# Substitutions in a minibinder against a Glycomyces serine protease

The target is a Glycomyces serine protease, or possibly one domain of it.

Target sequence: MRKLAAAALGAAALAAMTPAPAHAEPIPVDPGIGSGVGAGFLYLEVDREQGATERAVLACPSGQGHARGEEACIQLTAVDGEIGALEAADGMCTKEHDPVTLKGFGIWEGRFVYYEGDFGNHCEGTLATGGTLFDIAAD

The site consists of strands carrying the target's F41, Y43, R55, V57, F105, I107 and F112, bordered by loops that include Q64, E109 and G110. The 63-residue binder meets it with an N-terminal loop and two helices.

Starting binder: GKLKKFAGEDMSKETQKEFIKRLLAKFDEYQKENDLDQNEIAEKIKDEFFELYEEIIEENEND

This is the structural model for those sequences.
Amino acid sequence: MRKLAAAALGAAALAAMTPAPAHAEPIPVDPGIGSGVGAGFLYLEVDREQGATERAVLACPSGQGHARGEEACIQLTAVDGEIGALEAADGMCTKEHDPVTLKGFGIWEGRFVYYEGDFGNHCEGTLATGGTLFDIAAD
Amino acid sequence: GKLKKFAGEDMSKETQKEFIKRLLAKFDEYQKENDLDQNEIAEKIKDEFFELYEEIIEENEND
Repeated sequence: MRKLAAAALGAAALAAMTPAPAHAEPIPVDPGIGSGVGAGFLYLEVDREQGATERAVLACPSGQGHARGEEACIQLTAVDGEIGALEAADGMCTKEHDPVTLKGFGIWEGRFVYYEGDFGNHCEGTLATGGTLFDIAAD
Repeated sequence: GKLKKFAGEDMSKETQKEFIKRLLAKFDEYQKENDLDQNEIAEKIKDEFFELYEEIIEENEND
């Protein structure tokens, strides 16, 4: 019978009980995160003067129907579904003249919404409308 | 066109939930069809949207 009371006392260190409070102050970089994502349903269209028209739907808050739908719903929430009020995104586009019309309509928080905008090409129109919502032709 | 005419109208949140629920049910139904691509599905959902919109207007006048 060899019962060595292993003096593991020295390892009782002690400081392991710093459960940093969940009260950490990580700075939210996206002011829309955690503010409650709005409910809506949108039909989206990229109408190309020379080329195929691309179409998608977006249901919020789930993001269903759209490859980047959760991000798009967050952006729309920040502007109460007003597509034309979306903040232009940073990015690089060619200056190629390949005209498109971006169209969106549906309902947002009980209100019917409508948007139509003309752009010199799809890249420019996508960036002008937040960089996500009209990114529907990427397949 | 017709799209601009409904902009700015309101519906109750209960009506919106039913509207969205019916559109999503149709979206799921069309996604199960073998021959429809995303573009065709979205176009069909656009048509469903207009049909449901007209139904809601008639209900509002049914009083």

All structures and outcomes here are computed, and none comes from an assay. A script chooses the substitutions, always in the binder, and each round is compared with the parent, the best design so far.

## Round 1: D10E/A42I

D10, in the binder's loop, grazes target G110 and R111, while A42 on helix 2 rests against target R55 and A56. Predicted binding is essentially unchanged, and the parent stays. E10 lies against R111 and I42 also reaches target Y43 and V57, but binder N39 loses hydrogen bonds, which may offset the added packing.

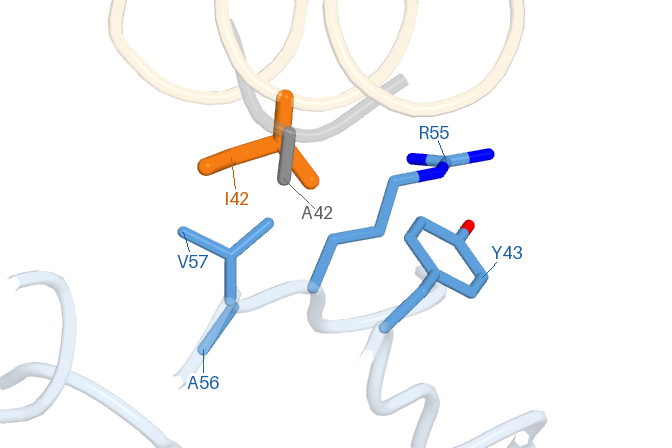
A42I beside target Y43, R55, A56 and V57, with the old side chain gray, the new one orange and target residues blue. Throughout, dashed lines are the polar contacts of just the one model drawn; the discussion ignores those that don't recur across predictions.

## Round 2: Q16N/L24I/A42K

Q16 on helix 1 hydrogen-bonds to the target backbone at A39, E109 and G110. L24, on the same helix, touches target F41 and A59, and A42 meets R55 and A56. Predicted binding is sharply reduced, and the variant is dropped. It cannot be placed reliably on the target. A lysine near R55 could be repelled, but any of the substitutions might be responsible.

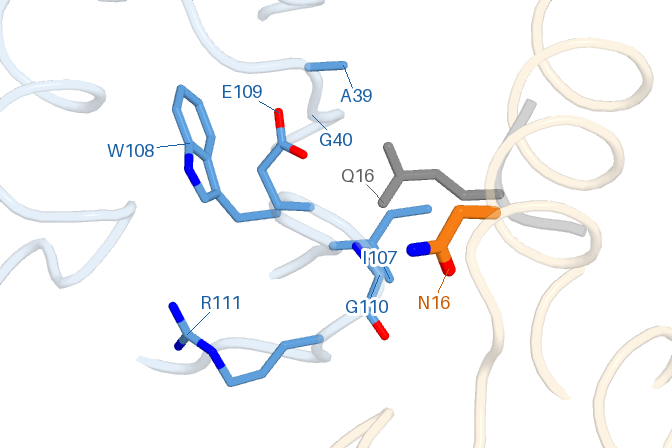
Q16N near target A39, I107, E109 and G110, with the variant laid onto the parent's pose.

## Round 3: L23H/F49E

L23 on helix 1 contacts target F41, and F49 on helix 2 covers target F105, G106, I107 and F112. The pair greatly reduces predicted binding and is discarded. No dependable binding mode emerges. Both put polar groups on a hydrophobic surface, where shedding water is probably costly, though their effects cannot be separated.

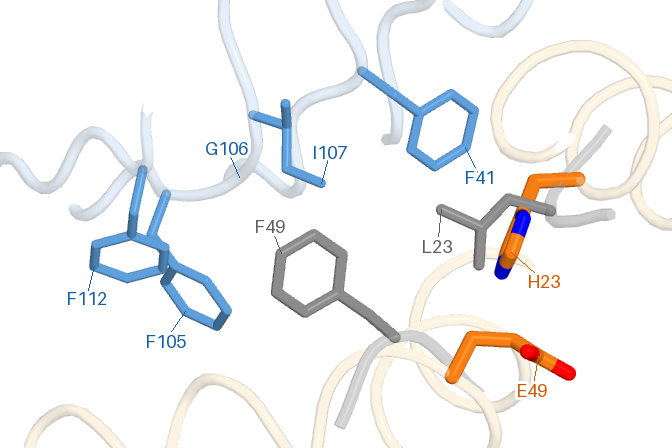
F49E and L23H with target F41, F105, G106, I107 and F112.

## Round 4: D10M/K13R

D10 only brushes target G110 and R111, whereas K13 on helix 1 forms a salt bridge with target E109. Predicted binding holds about level, so the parent remains. M10 settles against G110 and R111, and R13 makes no lasting contact. Either the salt bridge matters little, or gains such as new hydrogen bonds from binder Q38 compensate.

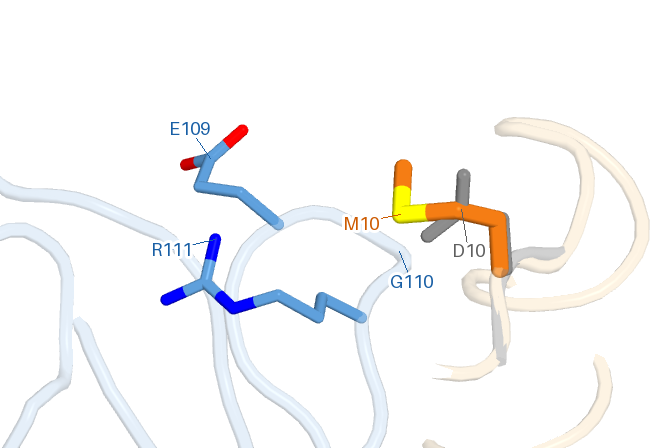
D10M next to target E109, G110 and R111.

## Round 5: F49M

F49 spans target F105, G106, I107 and F112. With methionine there, predicted binding is about the same, and the parent is kept. M49 still touches F105 and otherwise turns toward target F41 and Y43. A flexible hydrophobic chain can apparently stand in for the ring.

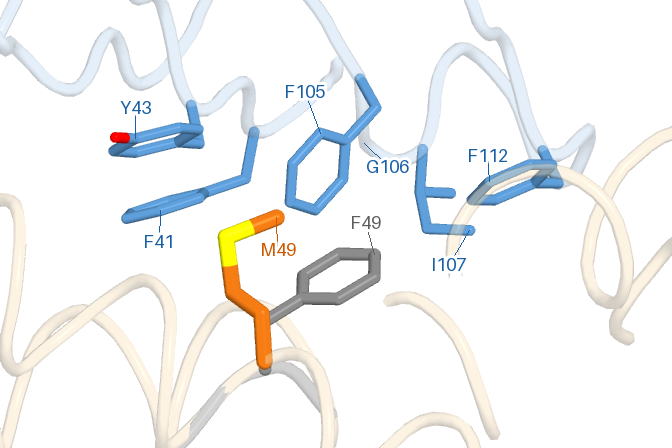
F49M among target F41, Y43, F105, G106, I107 and F112.

## Round 6: K4M

K4, in the binder's loop, makes glancing contact with target Y114. Predicted binding is improved, and K4M is carried forward. M4 has no persistent contact with the target, so the contacts do not explain the gain.

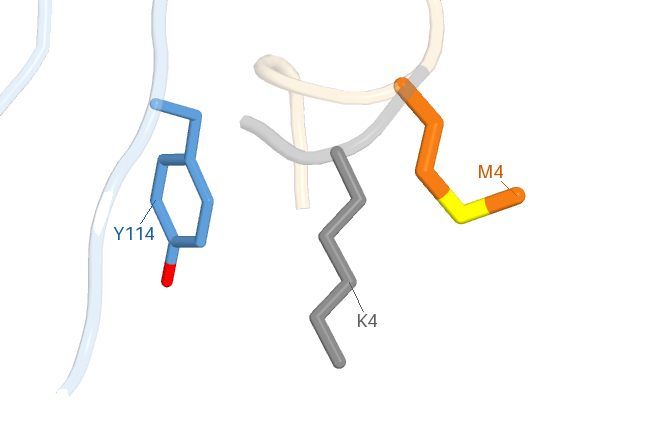
K4M near target Y114.

## Round 7: Q16K/N39D

Q16 hydrogen-bonds to the target backbone at A39, E109 and G110, while N39 on helix 2 bonds to target R55 and the backbone of T53. The result is a large reduction in predicted binding, and neither is kept. The binder shifts: K16 retains only the G110 bond, and binder M11 loses its hold on G110. D39 gains a salt bridge with R55 but sits near the negative target E54. Lysine's length or that repulsion could be the cause.

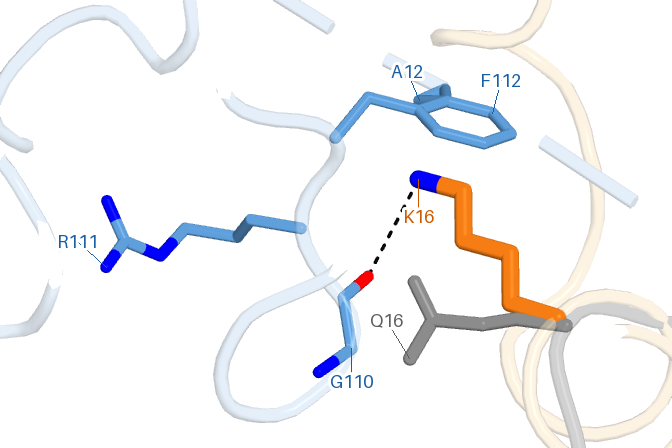
Q16K with target G110, R111 and F112, the old binder laid onto the new pose.

## Round 8: Q16Y/L24G

Besides its hydrogen bonds, Q16 lies against target I107 and E109, and L24 contacts target F41, A59 and Q64. Predicted binding drops steeply, leaving the parent in place. The variant's position on the target is uncertain. Tyrosine may crowd the target's loops, while glycine removes a hydrophobic side chain and tends to destabilize helices.

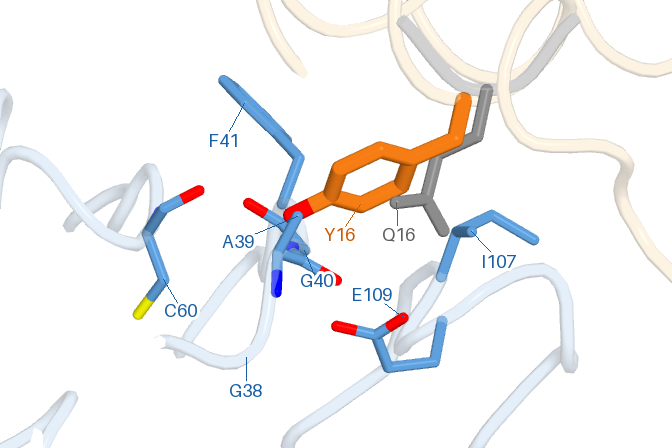
Q16Y near target A39, G40, I107 and E109, with the variant laid onto the parent's pose.

## Round 9: M4E/F6Y

In the binder's loop, M4 has no regular target partner and F6 leans on target F112. Together the substitutions improve predicted binding, giving a new parent. E4 stays clear of the target, Y6 keeps the F112 contact, and binder E9 regains a backbone hydrogen bond with F112. The loop may be better seated, but neither substitution can be credited alone.

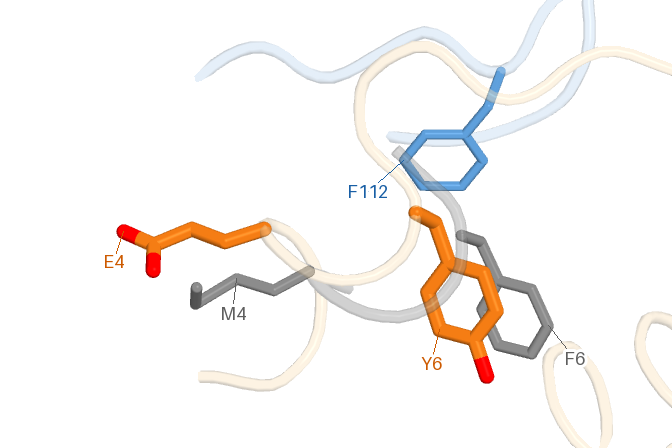
F6Y and M4E with target F112.

## Round 10: D10R/Q16S/I20L

D10 skims target G110 and R111, and Q16 bonds to the target backbone at A39, E109 and G110. I20 on helix 1 touches target G40, F41 and I107. Predicted binding is improved, and all three pass into the parent.

R10 lies along target R111 despite their shared charge, S16 keeps only the G110 bond, and L20 covers A39, G40 and F41. Glutamine's full set of bonds is evidently dispensable here. A small residue at 16 may let helix 1 settle differently, although the individual contributions are unknown.

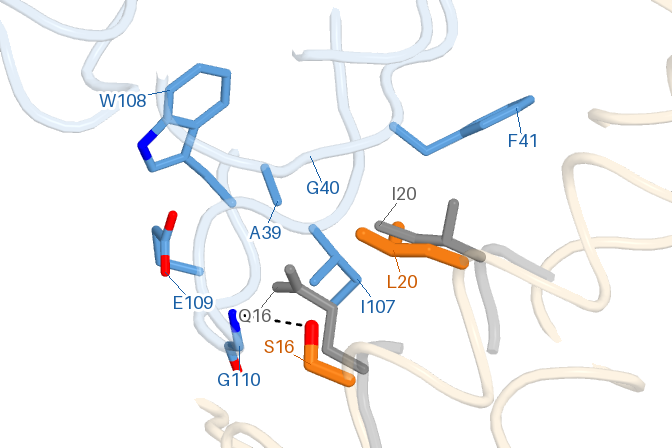
Q16S and I20L among target A39, G40, F41, I107, E109 and G110.

## Round 11: F27L

F27 on helix 1 sits against target V57 and G65. Predicted binding shows no real change, and phenylalanine stays. L27 touches target F41, V57 and Q64, while binder D28 and Q31 gain hydrogen bonds to Q64. Either hydrophobic side chain seems able to cover V57.

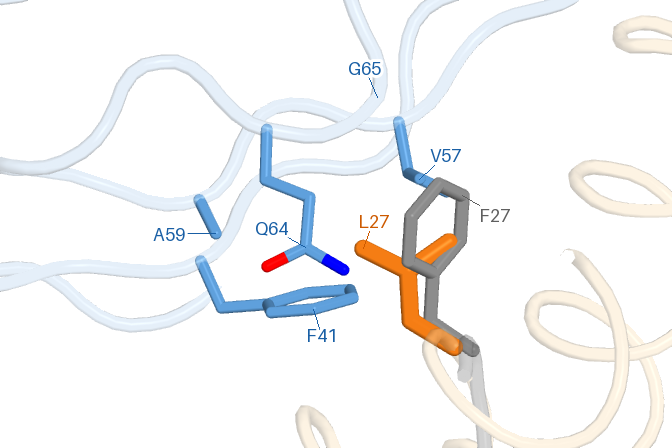
F27L with target F41, V57, A59, Q64 and G65.

## Round 12: M11R

M11, in the binder's loop, rests on target G110 and shares a backbone hydrogen bond with it. This single substitution reduces predicted binding severely and is rejected. No convincing complex is modelled. Arginine could make the same backbone bond, so the likely problem is a bulky, charged side chain where methionine tucks in.

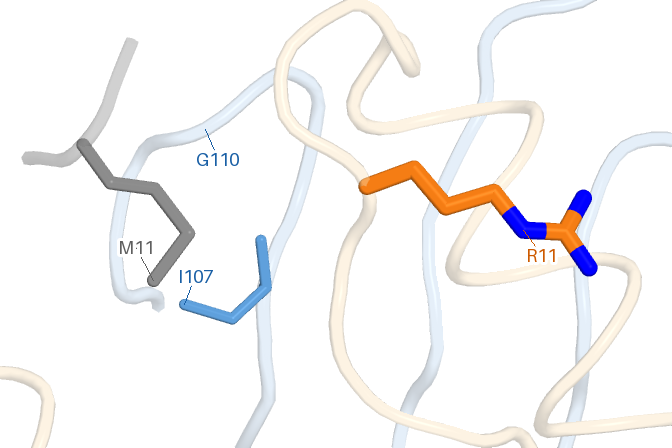
M11R near target I107 and G110, with the variant laid onto the parent's pose.

## Round 13: E9L/F49M/I56F

E9, in the binder's loop, shares a backbone hydrogen bond with target F112. F49 contacts target F105 and G106, and I56 on helix 2 has no consistent target contact. Predicted binding is reduced, so the parent stands. L9 keeps its bond, M49 extends to target F41, L42 and Y43, and F56 stays off the target. Binder E43 loses its salt bridge with target R55. F49M was neutral on an earlier parent, which tentatively points to E9L or I56F.

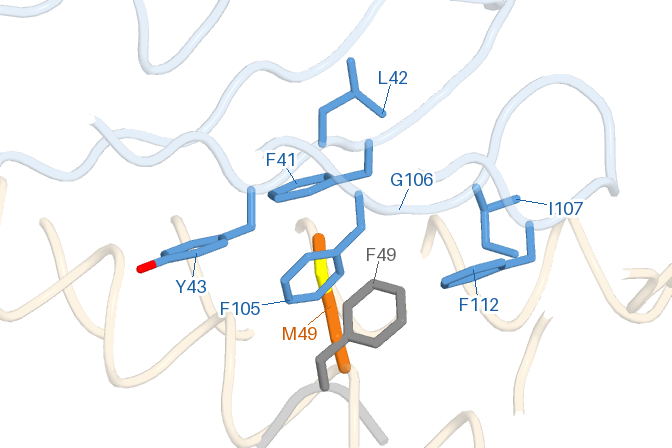
F49M with target F41, L42, Y43, F105, G106, I107 and F112.

## Round 14: E9L/L24R

E9 pairs with the backbone of target F112, and L24 covers target F41 and A59. A heavy loss of predicted binding follows, and the pair is set aside. L9 keeps the backbone bond, while R24 leaves F41 and A59 to hydrogen-bond with target Q64. That polar contact probably fails to replace the hydrophobic one, though E9L may contribute.

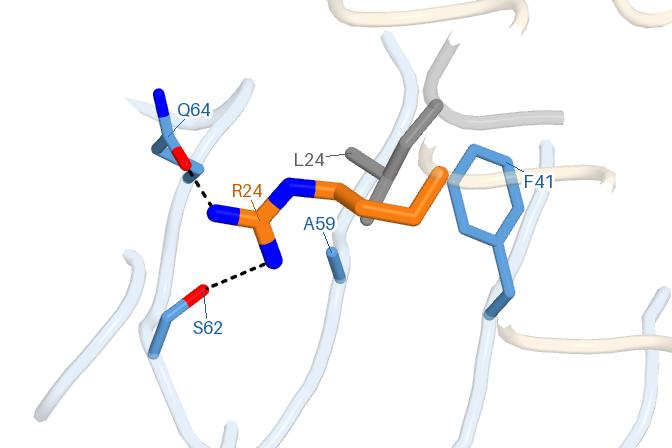
L24R with target F41, A59, S62 and Q64.

## Round 15: A42H

In this parent, A42 fits against target Y43, R55 and A56. Histidine leaves predicted binding greatly reduced, so alanine is retained. H42 bonds to the R55 backbone, but binder Q38 loses its hold on target R55, A56 and I136. Since isoleucine was tolerated in round 1, the ring's shape or polarity is a likelier cause than size alone.

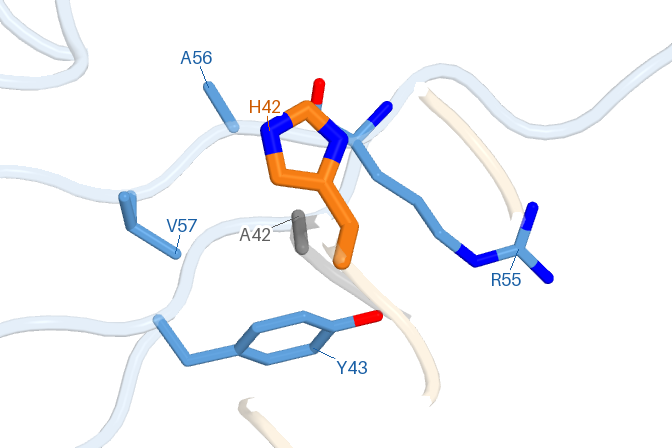
A42H against target Y43, R55, A56 and V57.

## Round 16: E9L/F27L

E9 makes its backbone bond with target F112, and F27 touches target V57 and G65. Predicted binding is reduced, and the parent is kept. L27 makes the same contacts as in round 11, while L9 loses the bond and only grazes F112. F27L alone was neutral on this parent, which implicates E9L. The bond survived in the other E9L variants, so its loss is probably not the whole explanation.

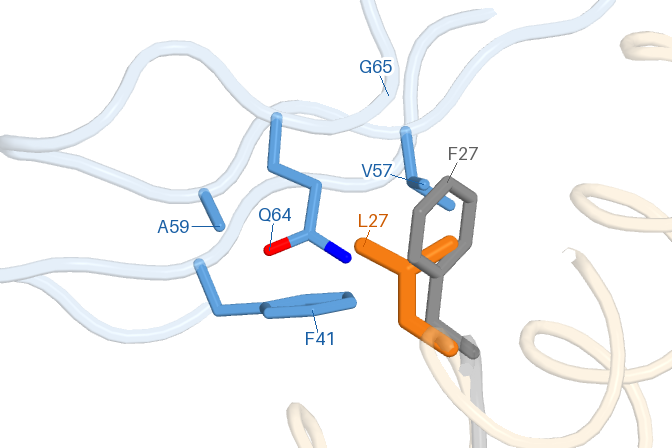
F27L beside target F41, V57, A59, Q64 and G65.

## Round 17: E43A

E43 on helix 2 lies against target R55 and forms a salt bridge with it. Predicted binding is practically unchanged, and E43 stays. A43 hardly reaches R55, suggesting that the bridge adds little, as is common for charge pairs exposed to water.

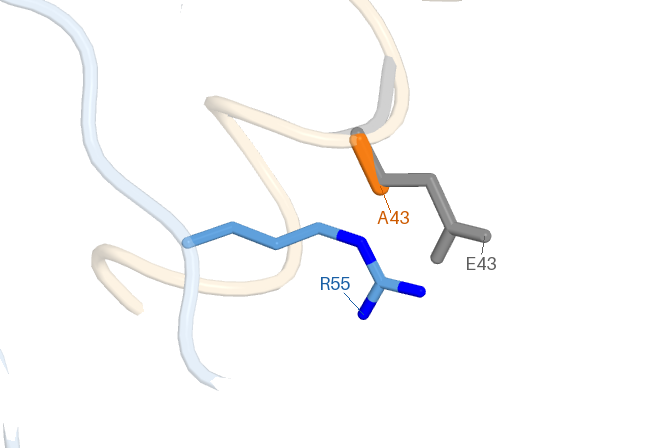
E43A next to target R55.

## The final design and what the target favors

The best design comes from round 10 and carries K4E/F6Y/D10R/Q16S/I20L. Its predicted binding is greatly improved over the start, and its interface is modelled with confidence.

Final binder: GKLEKYAGERMSKETSKEFLKRLLAKFDEYQKENDLDQNEIAEKIKDEFFELYEEIIEENEND

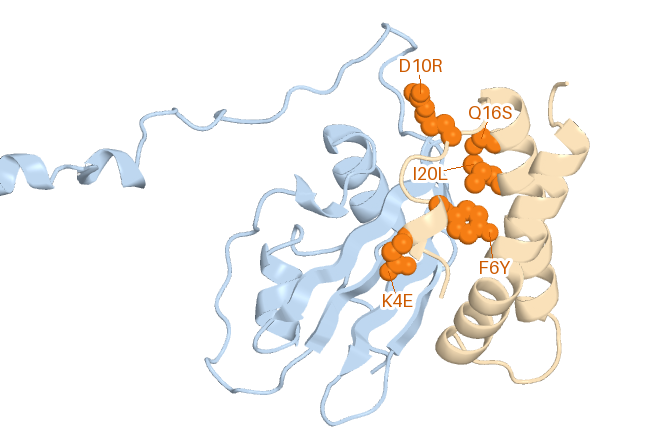
The final complex, with the target pale blue, the binder pale orange and side chains that differ from the start as orange spheres.

The predictions favor hydrophobic cover for the target's strands. Binder L20, L23, L24 and I45 surround target F41, while binder F19, F49, F50 and Y53 cover target F105, I107 and F112. Leucine is tolerated at binder position 27, as is methionine alone at 49. Every variant replacing L24, and the one with polar residues at 23 and 49, has much weaker predicted binding, though all carry other substitutions.

Along the target's G110 to F112, the predictions favor backbone hydrogen bonds from binder E9 and M11, with an aromatic residue at 6. Avoid arginine at 11 and probably leucine at 9. Binder position 16 bonds to the G110 backbone with glutamine or serine, whereas asparagine, lysine and tyrosine appear only in combinations that score poorly.

Near target R55, the modelled interface uses hydrogen bonds from binder Q38 and N39 and suits alanine or isoleucine at 42. Avoid histidine there, and treat lysine with caution. The salt bridges from binder K13 and E43 look dispensable, so the predictions favor preserving hydrophobic fit and backbone pairing ahead of charge pairs.